Target: cyclic pyranopterin monophosphate synthase.

Target sequence: MSTLTHFNAKGEAHMVDVGDKSVTHRVAVAEGHITMEPETLALIRSGTHKKGDVLGIARVAGIMASKKTSELVPLCHPISLTHVEVELSTADSPPSVHCRVTAETRGQTGVEMEALTAVQVALLTVYDMCKAVDRFMTMGGVRLVHKSGGKSGTWDLKGSG

Starting minibinder sequence: GFDFDDPEDQEKRKKFMKLYKKYMKKLMKENDIPESDLDFSVFDPDKPDFNSEFGKNFFLFLKNYVENSMRGPDADEMKKVLQ

All structures and changes in binding were computed predictions, with nothing measured at the bench.

The first mutant carried p.Phe61Leu in the binder's second helix, where Phe61 had rested against target Leu43, Val54, Met129 and Cys130. Predicted binding was essentially unchanged, and the starting design remained the parent sequence. Leu61 kept only the contact with target Leu43, which suggested that a smaller hydrophobic side chain could suffice here.

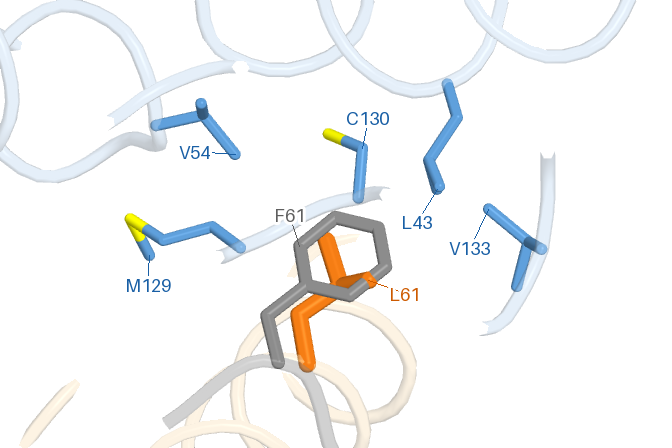
Binder p.Phe61Leu, with the old side chain in gray, the new one in orange, and target Leu43, Val54, Met129 and Cys130 in blue. In every panel, a dashed line is a polar contact in that particular model; a bond that most other predictions lack is treated as absent in the text.

In p.Ile33Leu + p.Phe58Val, the binder's loop residue Ile33 had touched target Ile63, and Phe58 in the second helix had lain against target Asp53 and Ile57. The pair was predicted to weaken binding and was dropped. The mutant could not be placed reliably on the target. Loss of the ring or the altered branching may have loosened the packing.

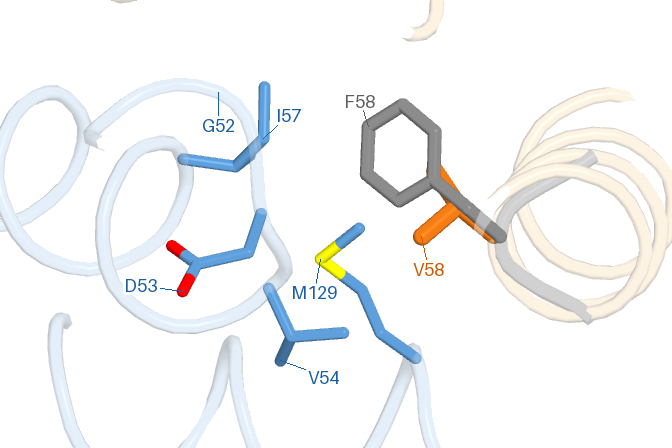
Binder p.Phe58Val, overlaid on the parent pose, near target Asp53, Val54 and Ile57.

The substitution p.Asp49Val changed a binder loop residue that had no steady contact with the target. Predicted binding weakened, and the parent sequence was kept. No dependable pose emerged, and the contacts did not explain the loss.

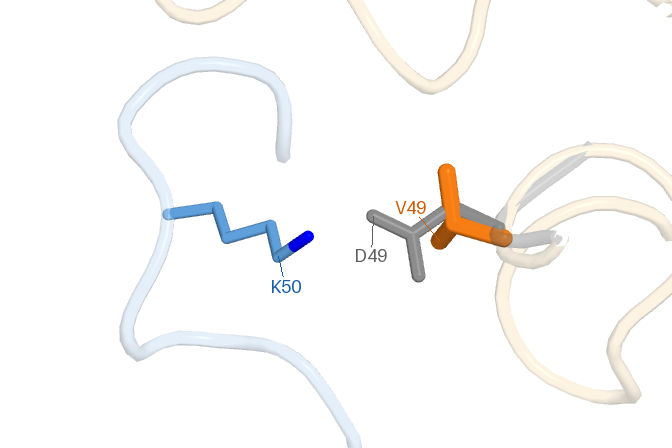
Binder p.Asp49Val, overlaid on the parent pose, near target Lys50.

Two binder loop positions changed in p.Ile33Met + p.Ser41Asp. Ile33 had leaned on target Ile63, while Ser41 had no lasting partner. This mutant was predicted to weaken binding and was set aside. Its position on the target was uncertain, and any cost of the flexible methionine could not be separated from that of the added charge.

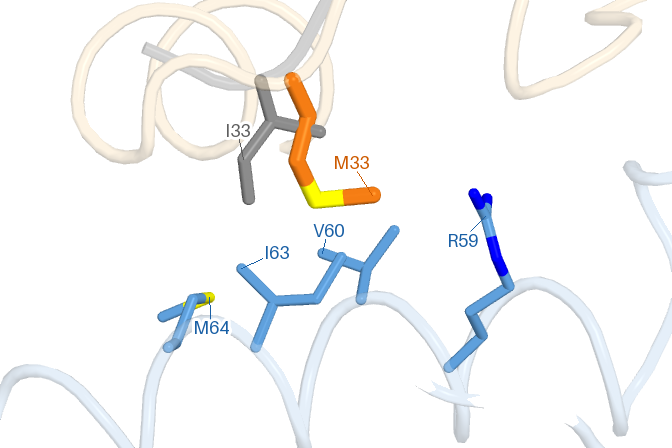
Binder p.Ile33Met, overlaid on the parent pose, near target Val60, Ile63 and Met64.

With p.Ser69Tyr, a ring replaced a serine in the binder's second helix that had hydrogen-bonded to target Asp128. The prediction was for weaker binding, so the serine stayed. No clear bound arrangement was found. Tyrosine holds its hydroxyl much farther from the backbone and perhaps could not reproduce that bond.

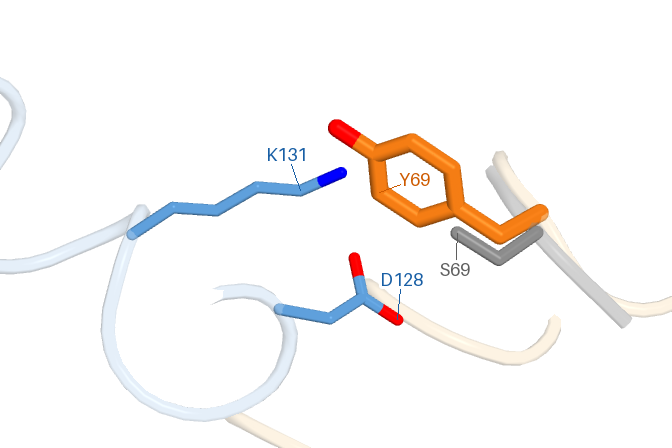
Binder p.Ser69Tyr, overlaid on the parent pose, beside target Asp128 and Lys131.

The mutant p.Phe54Tyr + p.Phe58Tyr added hydroxyls to two rings in the binder's second helix. Phe54 had contacted target Gly47 and Asp53, and Phe58 target Asp53 and Ile57. Together the substitutions were predicted to weaken binding, and neither was kept. The modelled complex was unreliable. Burying a hydroxyl without a partner may have been costly at either site.

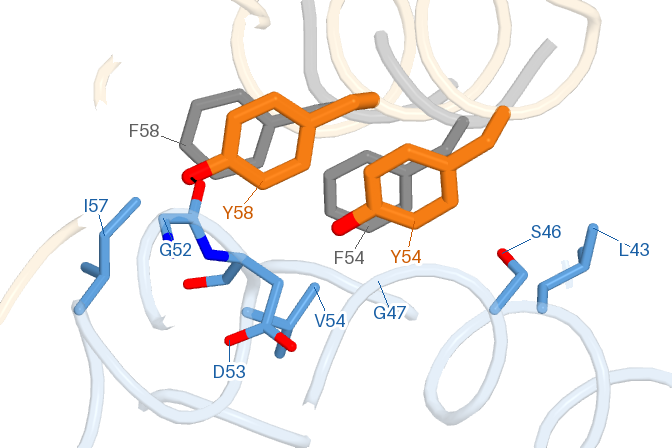
Binder p.Phe54Tyr + p.Phe58Tyr among target Gly47, Asp53 and Ile57.

Next came p.Asn31Trp + p.Asn68Tyr. Asn31, in the binder's first helix, had made a backbone hydrogen bond to target Lys67, and Asn68, in the second, had grazed target Lys131. Modelled binding weakened, leaving the parent sequence in place. The mutant had no trustworthy pose, possibly because one or both aromatic side chains were too bulky.

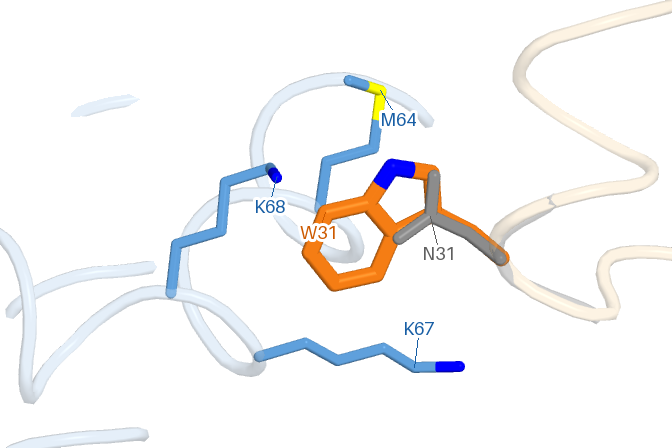
Binder p.Asn31Trp, overlaid on the parent pose, near target Met64, Lys67 and Lys68.

In the binder's second helix, p.Tyr65Thr replaced a ring that had pressed against target Asp128. It was predicted to strengthen binding greatly, and the mutant became the parent sequence. Thr65 only brushed target Asp128 and Met129, but the neighboring binder residue Asn64 now met target Ala132. The smaller side chain probably let the helix settle more comfortably against this patch.

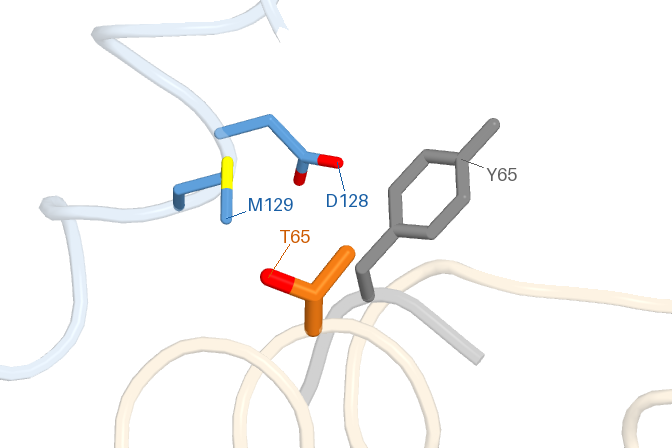
Binder p.Tyr65Thr beside target Asp128 and Met129.

The substitution p.Asp37Glu lengthened a binder loop residue that had formed a salt bridge and a backbone hydrogen bond with target Arg59. Predicted binding strengthened, and Glu37 joined Thr65 in the parent sequence. Glu37 preserved both interactions and also reached target Ile63. Its extra methylene appeared to add packing without sacrificing the charge pair.

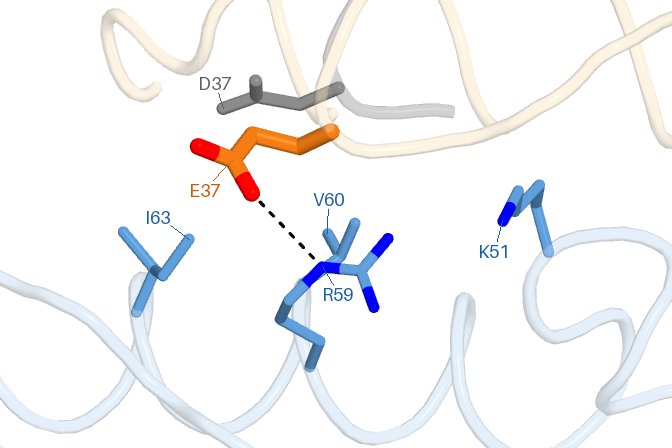
Binder p.Asp37Glu with target Lys51, Arg59, Val60 and Ile63.

Binder position 65 changed again in p.Thr65Ile, where threonine had made only light contact with target Asp128 and Met129. This was predicted to weaken binding sharply, and threonine was retained. Ile65 packed against target Met129, while binder Asn64 lost its contact with target Ala132. Like tyrosine, isoleucine may have been too large for the helix to seat well, although the loss of threonine's hydroxyl could also have mattered.

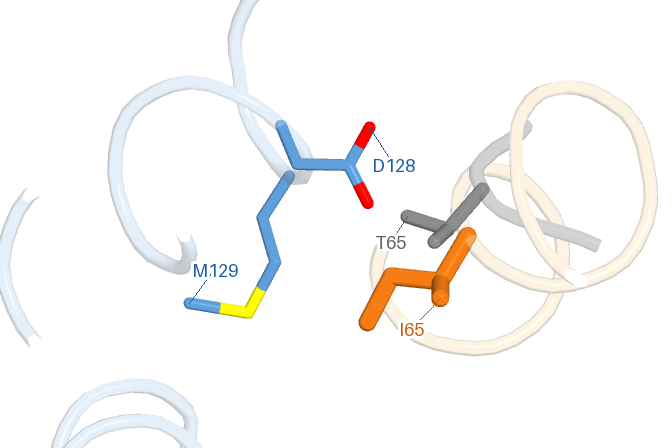
Binder p.Thr65Ile beside target Asp128 and Met129.

The pair p.Asp32Gln + p.Ser69Ile altered two polar binder residues. Asp32 in the loop had made a backbone hydrogen bond to target Lys67, and Ser69 had by now bonded to both target Asp128 and Lys131. Much weaker binding was predicted, and the pair was discarded. No reliable placement was obtained. Isoleucine cannot make serine's side-chain hydrogen bonds, a plausible cause, though the loop substitution could have contributed.

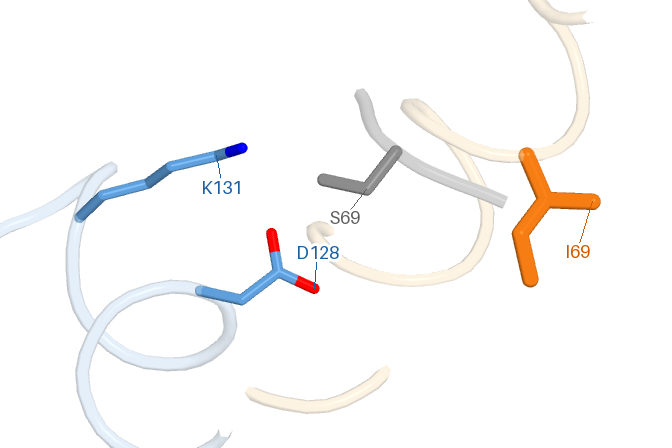
Binder p.Ser69Ile, overlaid on the parent pose, beside target Asp128 and Lys131.

With p.Leu38Val, a shorter side chain replaced the binder loop leucine that had sat on target Gly56 and Ile57. Predicted binding weakened greatly, so leucine stayed. Val38 merely skimmed target Gly56 and Val60. Glycine leaves a shallow hollow on a helix surface, and valine probably lacked the reach to fill it.

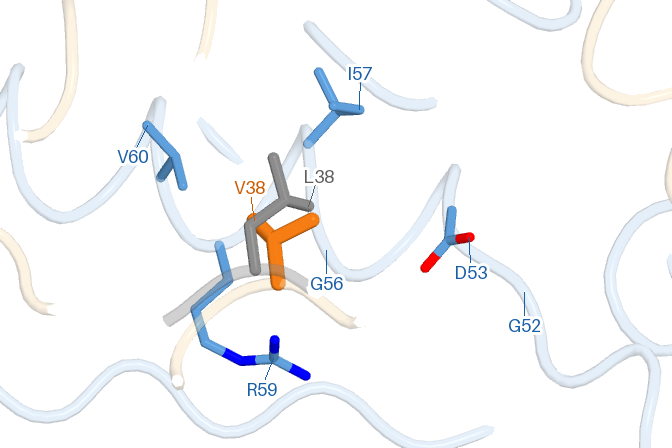
Binder p.Leu38Val facing target Gly56, Ile57 and Val60.

The mutant p.Leu38Phe put a ring in place of the same leucine over target Gly56 and Ile57. Binding was predicted to stay about level, and the parent sequence was unchanged. Phe38 spread across target Lys51, Gly52, Gly56, Ile57 and Val60. The site seemed to accept a larger hydrophobic group, but leucine may already have supplied the packing that mattered.

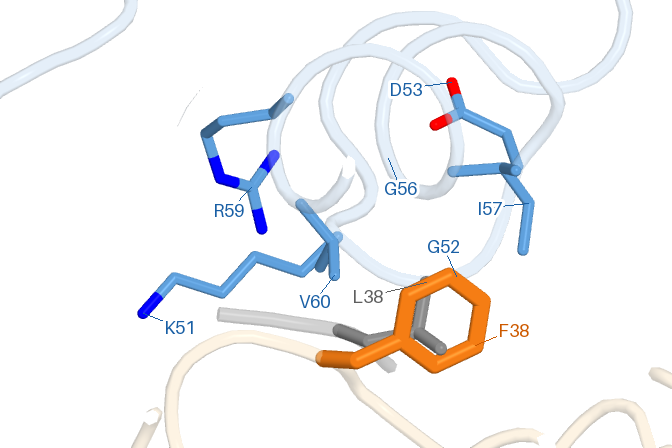
Binder p.Leu38Phe facing target Lys51, Gly52, Gly56, Ile57 and Val60.

In p.Phe54Glu, an acid replaced the binder ring that had covered target Ser46, Gly47 and Asp53. There was no appreciable change in predicted binding, and the substitution was not carried forward. Glu54 lay along target Ser46, Gly47 and Thr48. This fairly polar patch apparently did not require an aromatic partner.

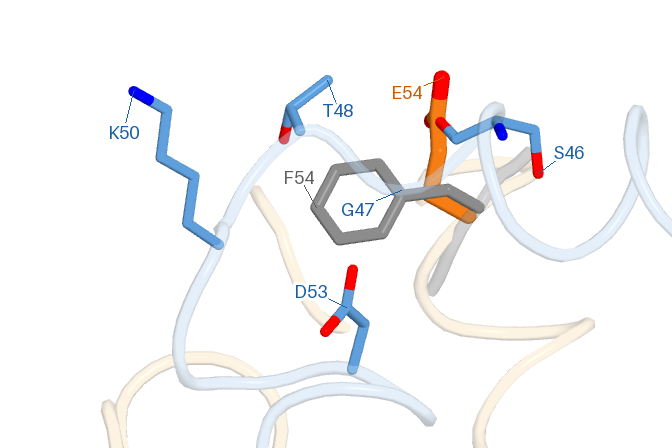
Binder p.Phe54Glu near target Ser46, Gly47, Thr48 and Asp53.

The substitution p.Leu38Lys introduced a positive charge where the binder's leucine had contacted target Gly56 and Ile57. It was predicted to weaken binding severely and was rejected. The mutant had no well-defined position on the target. A charged amine was probably ill suited to this nonpolar spot, especially with target Lys51 and Arg59 nearby.

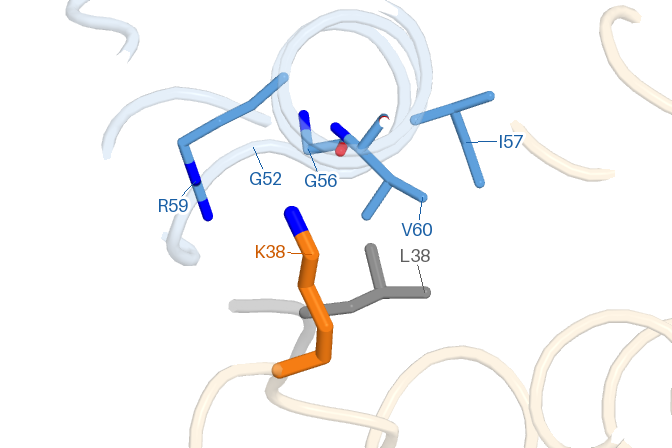
Binder p.Leu38Lys, overlaid on the parent pose, near target Gly56, Ile57 and Arg59.

Two residues of the binder's second helix grew in p.Phe54Trp + p.Leu62Phe. Phe54 had rested on target Ser46, Gly47 and Asp53, and Leu62 had just reached target Met129. Modelled binding weakened greatly, and the parent sequence stood. Trp54 kept the same partners, Phe62 contacted target Ile57 and Met129, and binder Phe58 gained target Gly52, but binder Asp32 lost its backbone hydrogen bond to target Lys67. The added bulk may have shifted the binder, though neither substitution could be blamed alone.

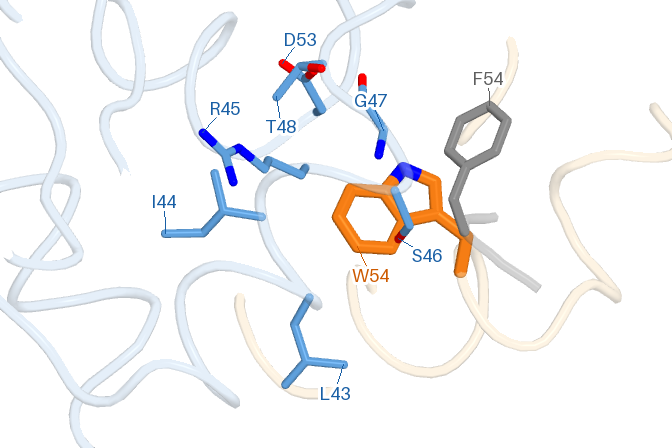
Binder p.Phe54Trp near target Ser46, Gly47 and Asp53.

The mutant p.Asp49Tyr + p.Phe54Gln changed the binder loop aspartate that lacked a steady partner, along with the ring over target Ser46, Gly47 and Asp53. The combination was predicted to strengthen binding and became the parent sequence. Tyr49 lay against target His49 and Asp53 and hydrogen-bonded to the latter. Gln54 touched target Ser46 and Gly47, with hydrogen bonds to the Gly47 backbone and to Asp53, and binder Val42 gained contact with target His49. The new bonds likely suited this polar edge, but the share of each substitution was unresolved.

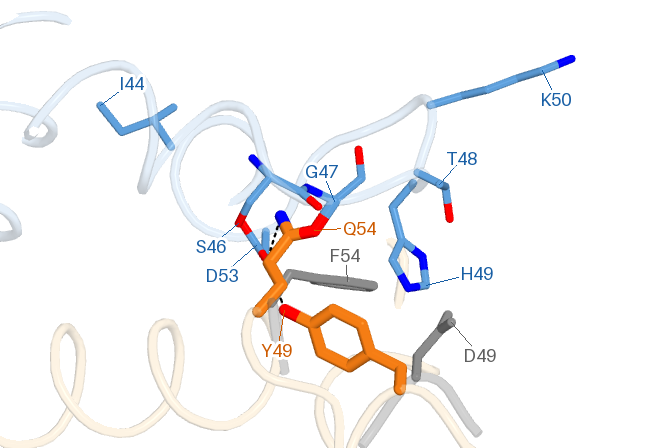
Binder p.Asp49Tyr + p.Phe54Gln with target Ser46, Gly47, His49 and Asp53.

With p.Phe61Asp, a short acid replaced the binder ring that had nestled among target Leu43, Val54, Met129 and Cys130. Far weaker binding was predicted, and phenylalanine was kept. Asp61 retained only target Val54 and Met129, while binder Leu62 now also packed against Met129. Since leucine had been tolerated here in an earlier background, a charge in a hydrophobic pocket was a likelier cause than the missing ring.

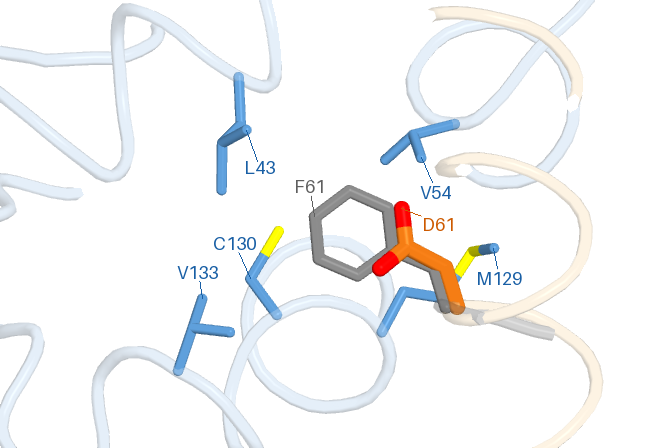
Binder p.Phe61Asp among target Leu43, Val54, Met129 and Cys130.

The best design of the series was p.Asp37Glu + p.Asp49Tyr + p.Phe54Gln + p.Tyr65Thr. It had a confidently modelled interface and was predicted to bind far more strongly than the starting design.

Final sequence: GFDFDDPEDQEKRKKFMKLYKKYMKKLMKENDIPESELDFSVFDPDKPYFNSEQGKNFFLFLKNTVENSMRGPDADEMKKVLQ

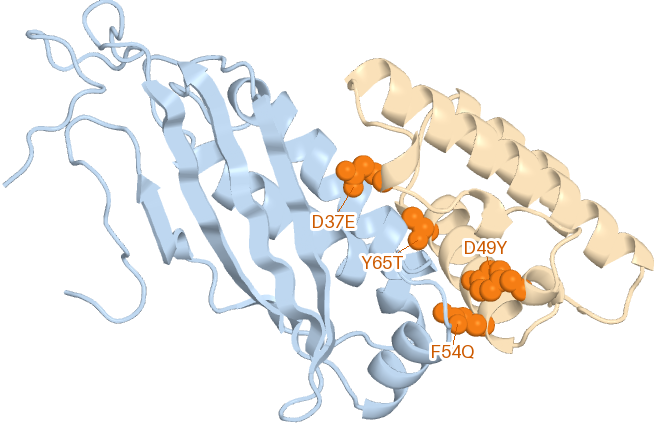
The whole final complex, with the target in pale blue, the binder in pale orange and the side chains that differ from the start as orange spheres.

Overall, the predictions favored a hydrophobic center with polar edges. Binder Met24, Leu27, Met28, Ile33, Leu38 and Phe58 covered the target helix running from Asp53 to Met64, and binder Phe61 occupied the pocket beside it. Position 38 called for a nonpolar side chain with at least leucine's reach, and position 61 for a hydrophobic one such as phenylalanine or leucine. Around them, the favored binder residues were Glu37 against target Arg59, a small threonine at 65, Ser69 bonded to target Asp128 and Lys131, and Tyr49 together with Gln54 bonded to target Asp53.

The predictions argued against lysine or valine at binder position 38, aspartate at 61, valine at 49, and bulkier side chains at 65 or 69. Substitutions at 31, 32, 33, 41, 58, 62 and 68 fared poorly but were tried only in pairs, so their individual needs remained open. Extra contact alone was no guarantee of stronger predicted binding, and the favored side chains matched their patch of the target in both size and polarity.